Mutating a minibinder against a STAS/SEC14 domain protein

The target is a STAS/SEC14 domain-containing protein from Pontimicrobium aquaticum.

Target sequence: MNKTKNSYYHDSNASFNFPWGGLYFYEDFVISEISEGVVLGRSQFLEAMNLANDYFGIEKPYGLISNRVNSYSINLPELMPIAKKFGDLRLNAVVLHSGIGYENFEIEKRLLKFKGEVFFDLDQAVNWIIKEIRIYL

Starting binder: DIILPVKIKITVIIILGKDKSIFIFKPKTKSRLERALKIIAKLKAKAIRESKETGKKLIIAIIIKISPKN

This is the structural model for those sequences.
């Protein structure tokens, strides 16, 4: 499967570009790519979550793929109190592209009680999410 | 659900102070179009509320392109 940086962006059903990052919507999942140097906090997280819930409908399952192509950090004190909305979703994938990114994510995973899957290839994450969504349908 | 007889692309640009956001929708069905319009209404309302609360300048532009499928 040919992997190009832009193939998913061109084929998305909707794309939302904020100063802090992009969200790319497909039939049953959304890919997020946070901008370089951003500190992702409660306001950005809730904005993205509310938008995804509006796009898919609050009662339909959807996949979330966090494609960490850029270096960014999260405001753990702000996100830990709302982490249950993350931690209960099995349809949550993180794609990591560096060893440093992996080390940082291992800390986040523990503190946020991440229950999804980790990948090093976006195509594999997409394939996994599509398969997992069918279990929930 | 009804498949739309045309291609629709809706681009919403919201500039709030120095922050620019761009939202693009390409609904292929009637239900997706209806959801897109509801989302756009919410995005506008949120931007207006935030502009009033912060005093930041607000600019909203909506561009709709309708073209044949063939």

Every structure and binding outcome here is computed, and none is measured.

1. Binder Lys26, in a loop, pairs backbones with target Asn13, while helix residue Arg32 rests on target Tyr55 and hydrogen-bonds to its backbone. Which way does K26R with R32E shift binding, if at all? Result: Downward; predicted binding deteriorates. Arg26 adds a bond to target Ser12, but Glu32 finds no lasting partner, probably the costlier change.

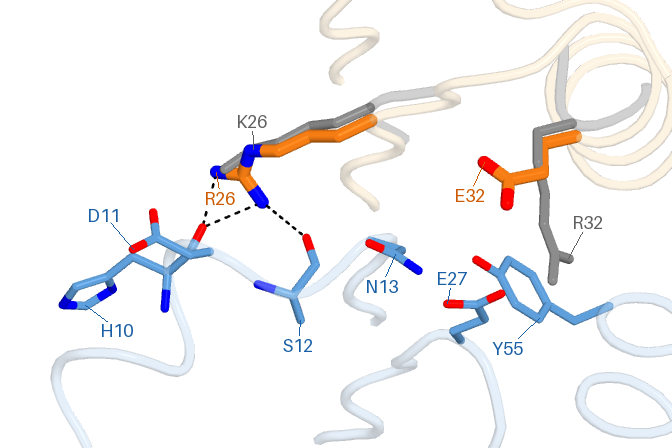
K26R and R32E near target Asn13 and Tyr55, with old side chains gray, new ones orange and target residues blue. Only one of the repeated predictions is pictured each time, with dashes for its possible hydrogen bonds; only those that persist from model to model count as bonds in the text.

2. On the binder's second strand, Ile24 pairs backbones with target Ser15, and Phe25 touches target Phe16. Is I24Y with F25Y better, worse or equivalent? Result: Far worse in the prediction. Both tyrosines keep those contacts, so the contacts leave the drop unexplained.

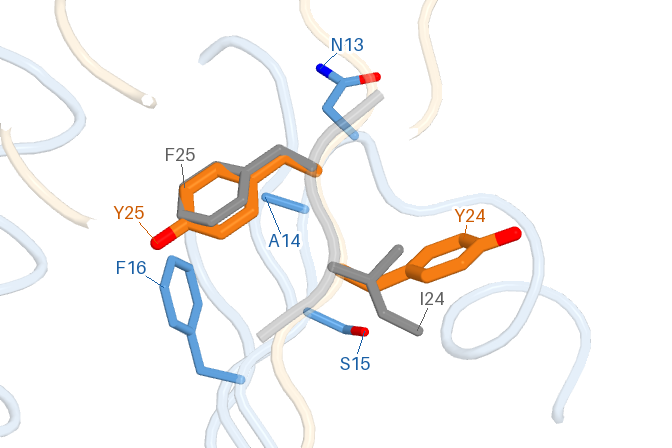
I24Y and F25Y beside target Ser15 and Phe16.

3. Binder strand residue Phe23 lies against target Phe16 and Phe18; helix residue Arg35 bonds to the backbone of target Tyr55 and Phe56. True or false: F23I with R35K strengthens binding. Result: False; predicted binding is essentially unchanged, and the baseline stays. Ile23 keeps only Phe16 and Lys35 only Tyr55, but added packing elsewhere may compensate.

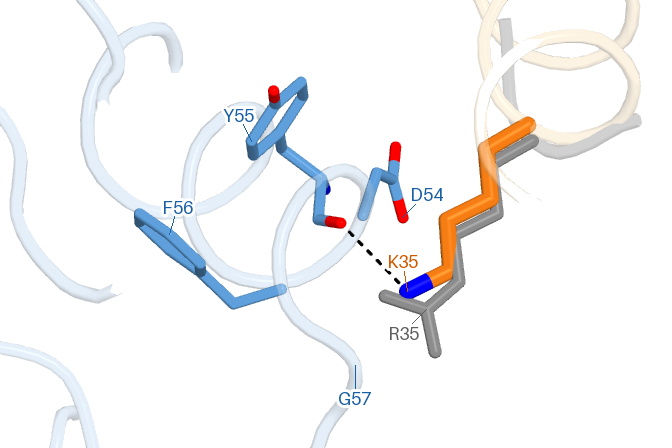
R35K near target Tyr55 and Phe56.

4. Binder Phe23 touches both target phenylalanines, and Lys42, on the helix, forms a salt bridge with target Asp54. Does F23M with K42E make a better binder? Result: No, a far worse one is predicted. Met23 loses Phe18, as the tolerated Ile23 does. The likelier cause is Glu42, which puts a negative charge beside Asp54.

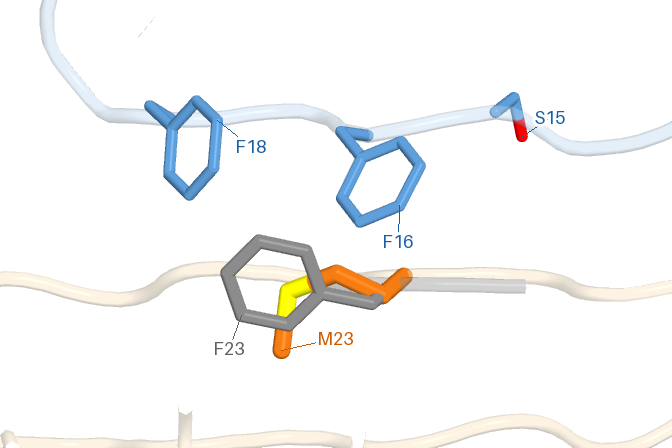
F23M beside target Phe16 and Phe18.

5. Binder Lys26 pairs with target Asn13, and Arg32 holds target Tyr55. In what direction, if any, would K26Q with R32I move binding? Result: Downward, by prediction. Gln26 preserves the backbone pairing, but Ile32 has no stable contact, suggesting that arginine's reach and hydrogen bonding matter here.

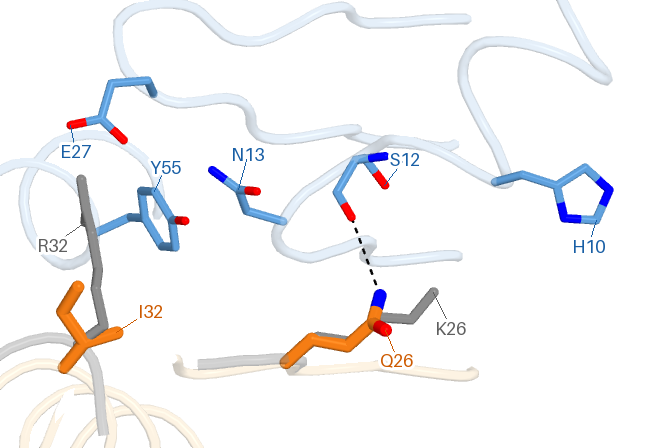
K26Q and R32I near target Asn13 and Tyr55.

6. Binder Phe23 covers target Phe16 and Phe18, while Ile24 and Lys26 pair with target Ser15 and Asn13. Is the F23M, I24Y, K26Y mutant stronger than the baseline? Result: No, it is predicted to be weaker. The pairing survives and Tyr24 reaches target Tyr9, while Met23 gives up Phe18. These contacts offer no clear cause.

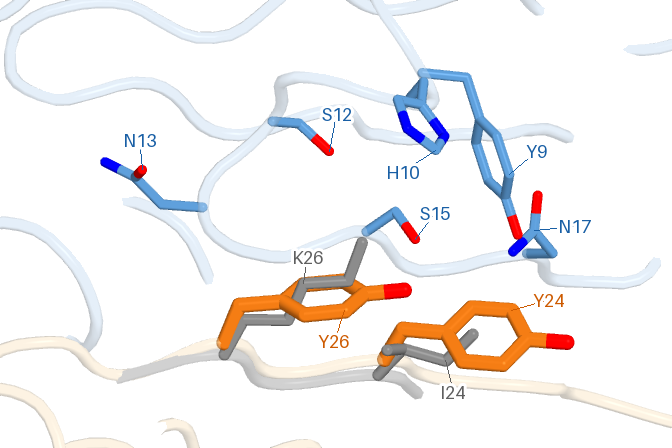
I24Y and K26Y near target Tyr9, Asn13 and Ser15.

7. Binder Phe25 touches target Phe16, Arg35 bonds to the target backbone, and helix residue Ile39 sits against target Asp54 and Tyr55. How does binding shift with F25L, R35N and I39Y? Result: Predicted binding deteriorates sharply, and the complex cannot be modelled reliably. A bulky Tyr39 might crowd the interface, but any of the three could be responsible.

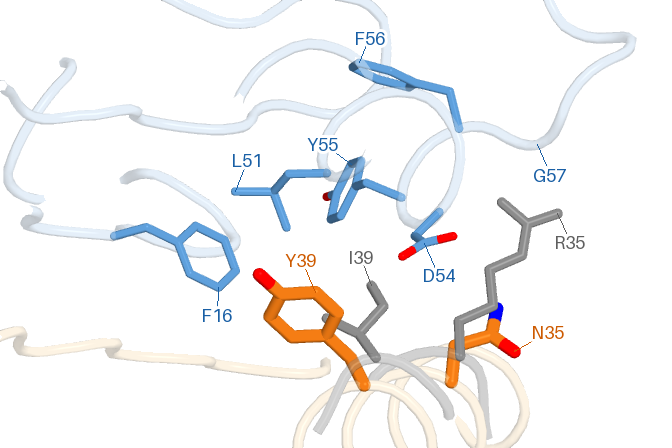
I39Y and R35N near target Asp54, Tyr55 and Phe56.

8. Binder strand residue Ser21 only grazes target Asn17 to Pro19, Phe25 touches target Phe16, and Arg35 bonds to target Tyr55 and Phe56. How does S21V with F25V and R35K rate: better, worse or equivalent? Result: Much worse, as computed. Val21 gains Phe18, Lys35 makes only glancing contact, and Val25 trades Phe16 for target Ala14. Since mutant 3 tolerates lysine, the short Val25 is a plausible cause.

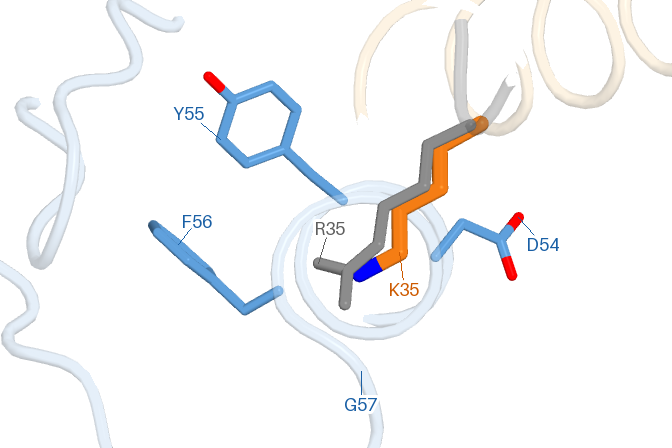
R35K beside target Asp54 through Gly57.

9. Binder Ile22 pairs backbones with target Asn17, Phe23 meets the two target phenylalanines, and Arg35 bonds to the target backbone. True or false: I22V, F23D and R35F together strengthen binding. Result: False; predicted binding is far weaker, with no dependable placement of the binder. Asp23 would press a charge against aromatic rings, one possible explanation.

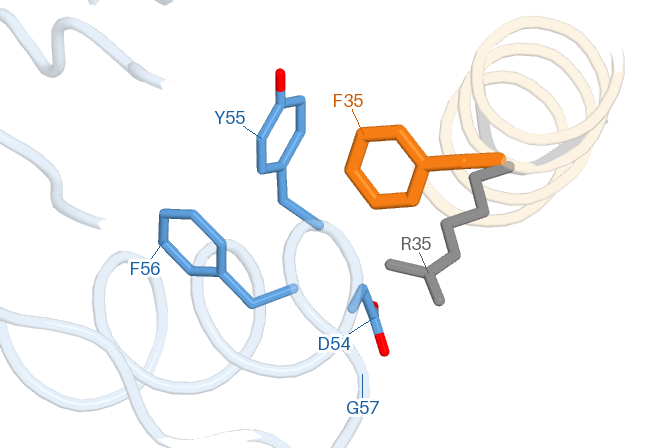
R35F, overlaid on the baseline's pose, near target Tyr55 and Phe56.

10. Binder strand residue Lys20 brushes target Asn17 to Pro19, and Arg32 holds target Tyr55. Does K20P with R32E improve the binder? Result: No, it is expected to bind worse. Pro20 remains peripheral, and Glu32 again lets go of Tyr55. Losing Arg32, shared with mutants 1 and 5, is the probable cause.

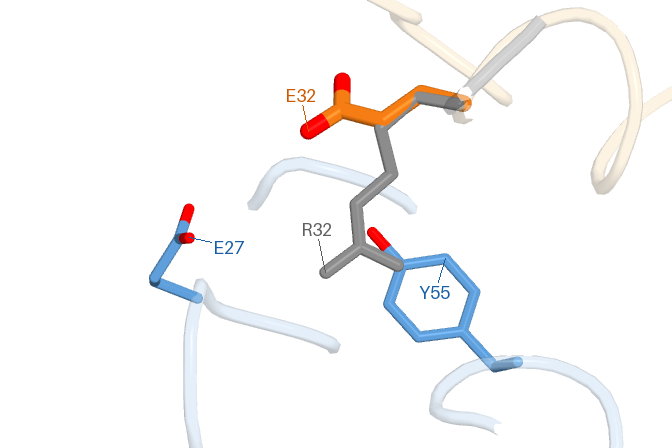
R32E near target Glu27 and Tyr55.

11. Binder Ile22 pairs with target Asn17, and Arg35 bonds to the backbone of target Tyr55 and Phe56. Where, if anywhere, would I22E with R35V move binding? Result: Upward in the prediction, and this mutant becomes the baseline. Glu22 keeps the pairing, and Val35 packs against Tyr55. Binder Ile39 gains target Phe16 and Leu51, and binder Leu43 gains Phe16. Compact valine may let the helix settle closer, though neither mutation is tested alone.

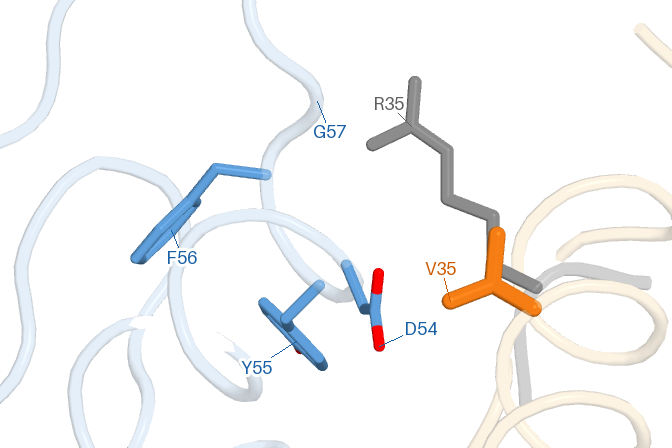
R35V near target Asp54, Tyr55 and Phe56.

12. Binder Lys20 skims target Asn17 and Pro19, Phe23 touches target Phe16 and Phe18, and Phe25 touches Phe16. Is the K20E, F23H, F25M mutant stronger than the baseline? Result: Yes, it is predicted to be stronger, and all three mutations carry forward. Glu20 stays marginal, His23 retains both rings, and Met25 spans target Ala14 and Phe16. Binder Glu22 also adds a bond to target Asn17. Flexible methionine may fit this surface better, but the credit cannot be divided.

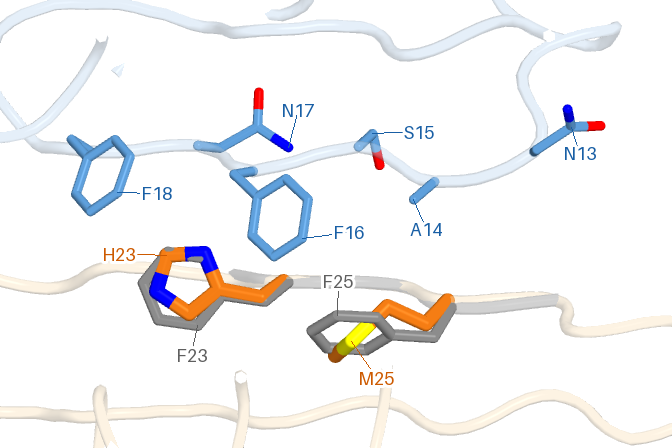
F23H and F25M beside target Ala14, Phe16 and Phe18.

13. Binder Met25 spans target Ala14 and Phe16, and Ile39 nestles among target Phe16, Leu51, Asp54 and Tyr55. Which way does binding go with M25F and I39K? Result: Steeply downward, by prediction, with no trustworthy complex. Phe25 works in earlier baselines, so suspicion falls on Lys39, a charge in a largely hydrophobic pocket.

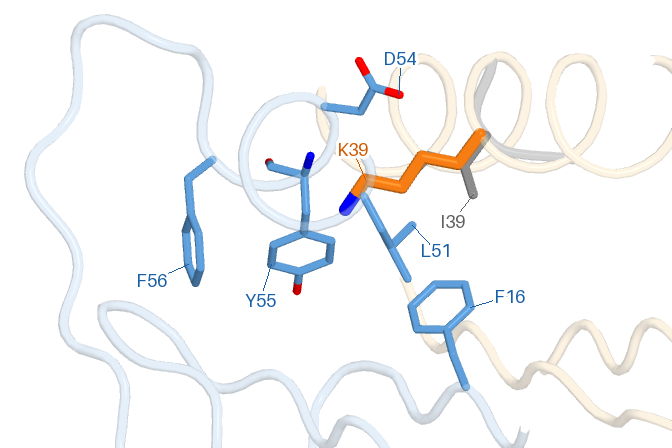
I39K, overlaid on the baseline's pose, among target Phe16, Leu51, Asp54 and Tyr55.

14. Binder Ser21 now touches target Phe18, His23 meets Phe16 and Phe18, and Ile39 fills its pocket. Is S21P with H23S and I39M better, worse or equivalent? Result: Far worse as modelled, and the binder's position is uncertain. Proline may disturb the strand, serine offers little packing surface, and methionine may misfit the pocket.

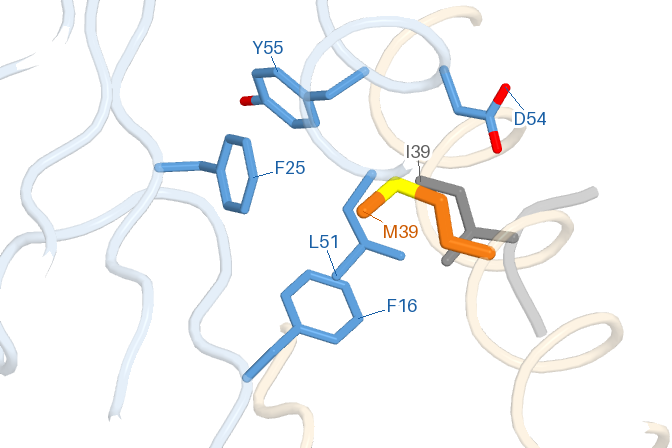
I39M among target Phe16, Leu51, Asp54 and Tyr55.

15. Binder Glu20 skirts target Asn17 to Pro19, Met25 covers target Ala14 and Phe16, and Lys26 pairs with target Asn13. True or false: E20D, M25A and K26R together strengthen binding. Result: False; computed binding weakens greatly, and no convincing arrangement emerges. The other two swaps conserve charge, so the packing lost with tiny Ala25 seems the likeliest reason.

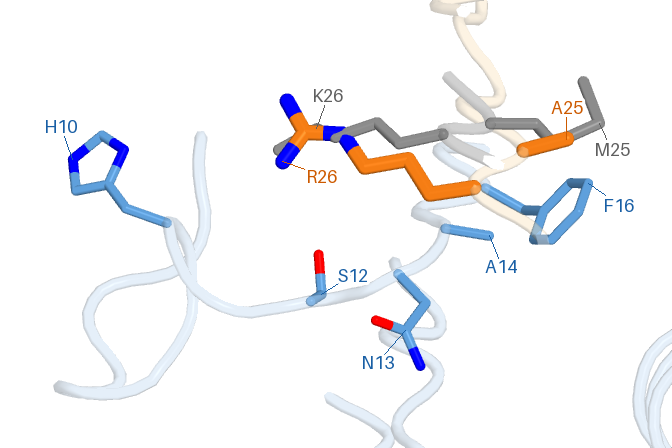
M25A and K26R, overlaid on the baseline's pose, near target Asn13, Ala14 and Phe16.

16. Binder Glu22 bonds to target Asn17, His23 touches target Phe16 and Phe18, and Val35 rests on target Tyr55. Does combining E22Y, H23N and V35I make a better binder? Result: No, a worse one is predicted. Tyr22 keeps its bonds, Asn23 exchanges Phe18 for a bond to Asn17's backbone, and Ile35 scarcely meets Tyr55. Binder Ile39 also loses target Asp54, so looser helix packing may contribute.

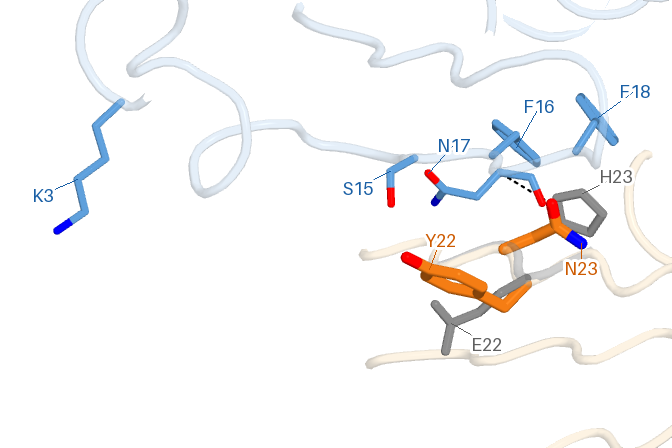
H23N and E22Y near target Phe16, Asn17 and Phe18.

The best design is mutant 12, carrying K20E, I22E, F23H, F25M and R35V. It is predicted to bind far better than the start, with a confidently modelled interface.

Final binder: DIILPVKIKITVIIILGKDESEHIMKPKTKSRLEVALKIIAKLKAKAIRESKETGKKLIIAIIIKISPKN

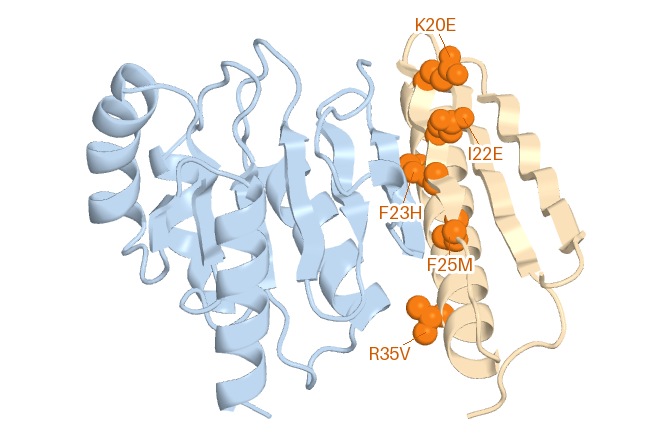
The final complex, with the target pale blue, the binder pale orange and side chains changed from the start as orange spheres.

What does this target want? The predictions favor a binder strand whose positions 22, 24 and 26 pair backbones with target Asn17, Ser15 and Asn13. Between them, they favor histidine at 23 against target Phe16 and Phe18, and methionine at 25 across Ala14 and Phe16.

On the binder helix, they favor Arg32 and compact Val35 on target Tyr55, hydrophobic Ile39 and Leu43 around target Phe16, and Lys42 and Lys46 opposite target Asp54 and Glu47. They disfavor replacing Arg32, small side chains at 25, charge at 23 or 39, and an acid at 42, although each of these lessons is inferred from mutations made in combination.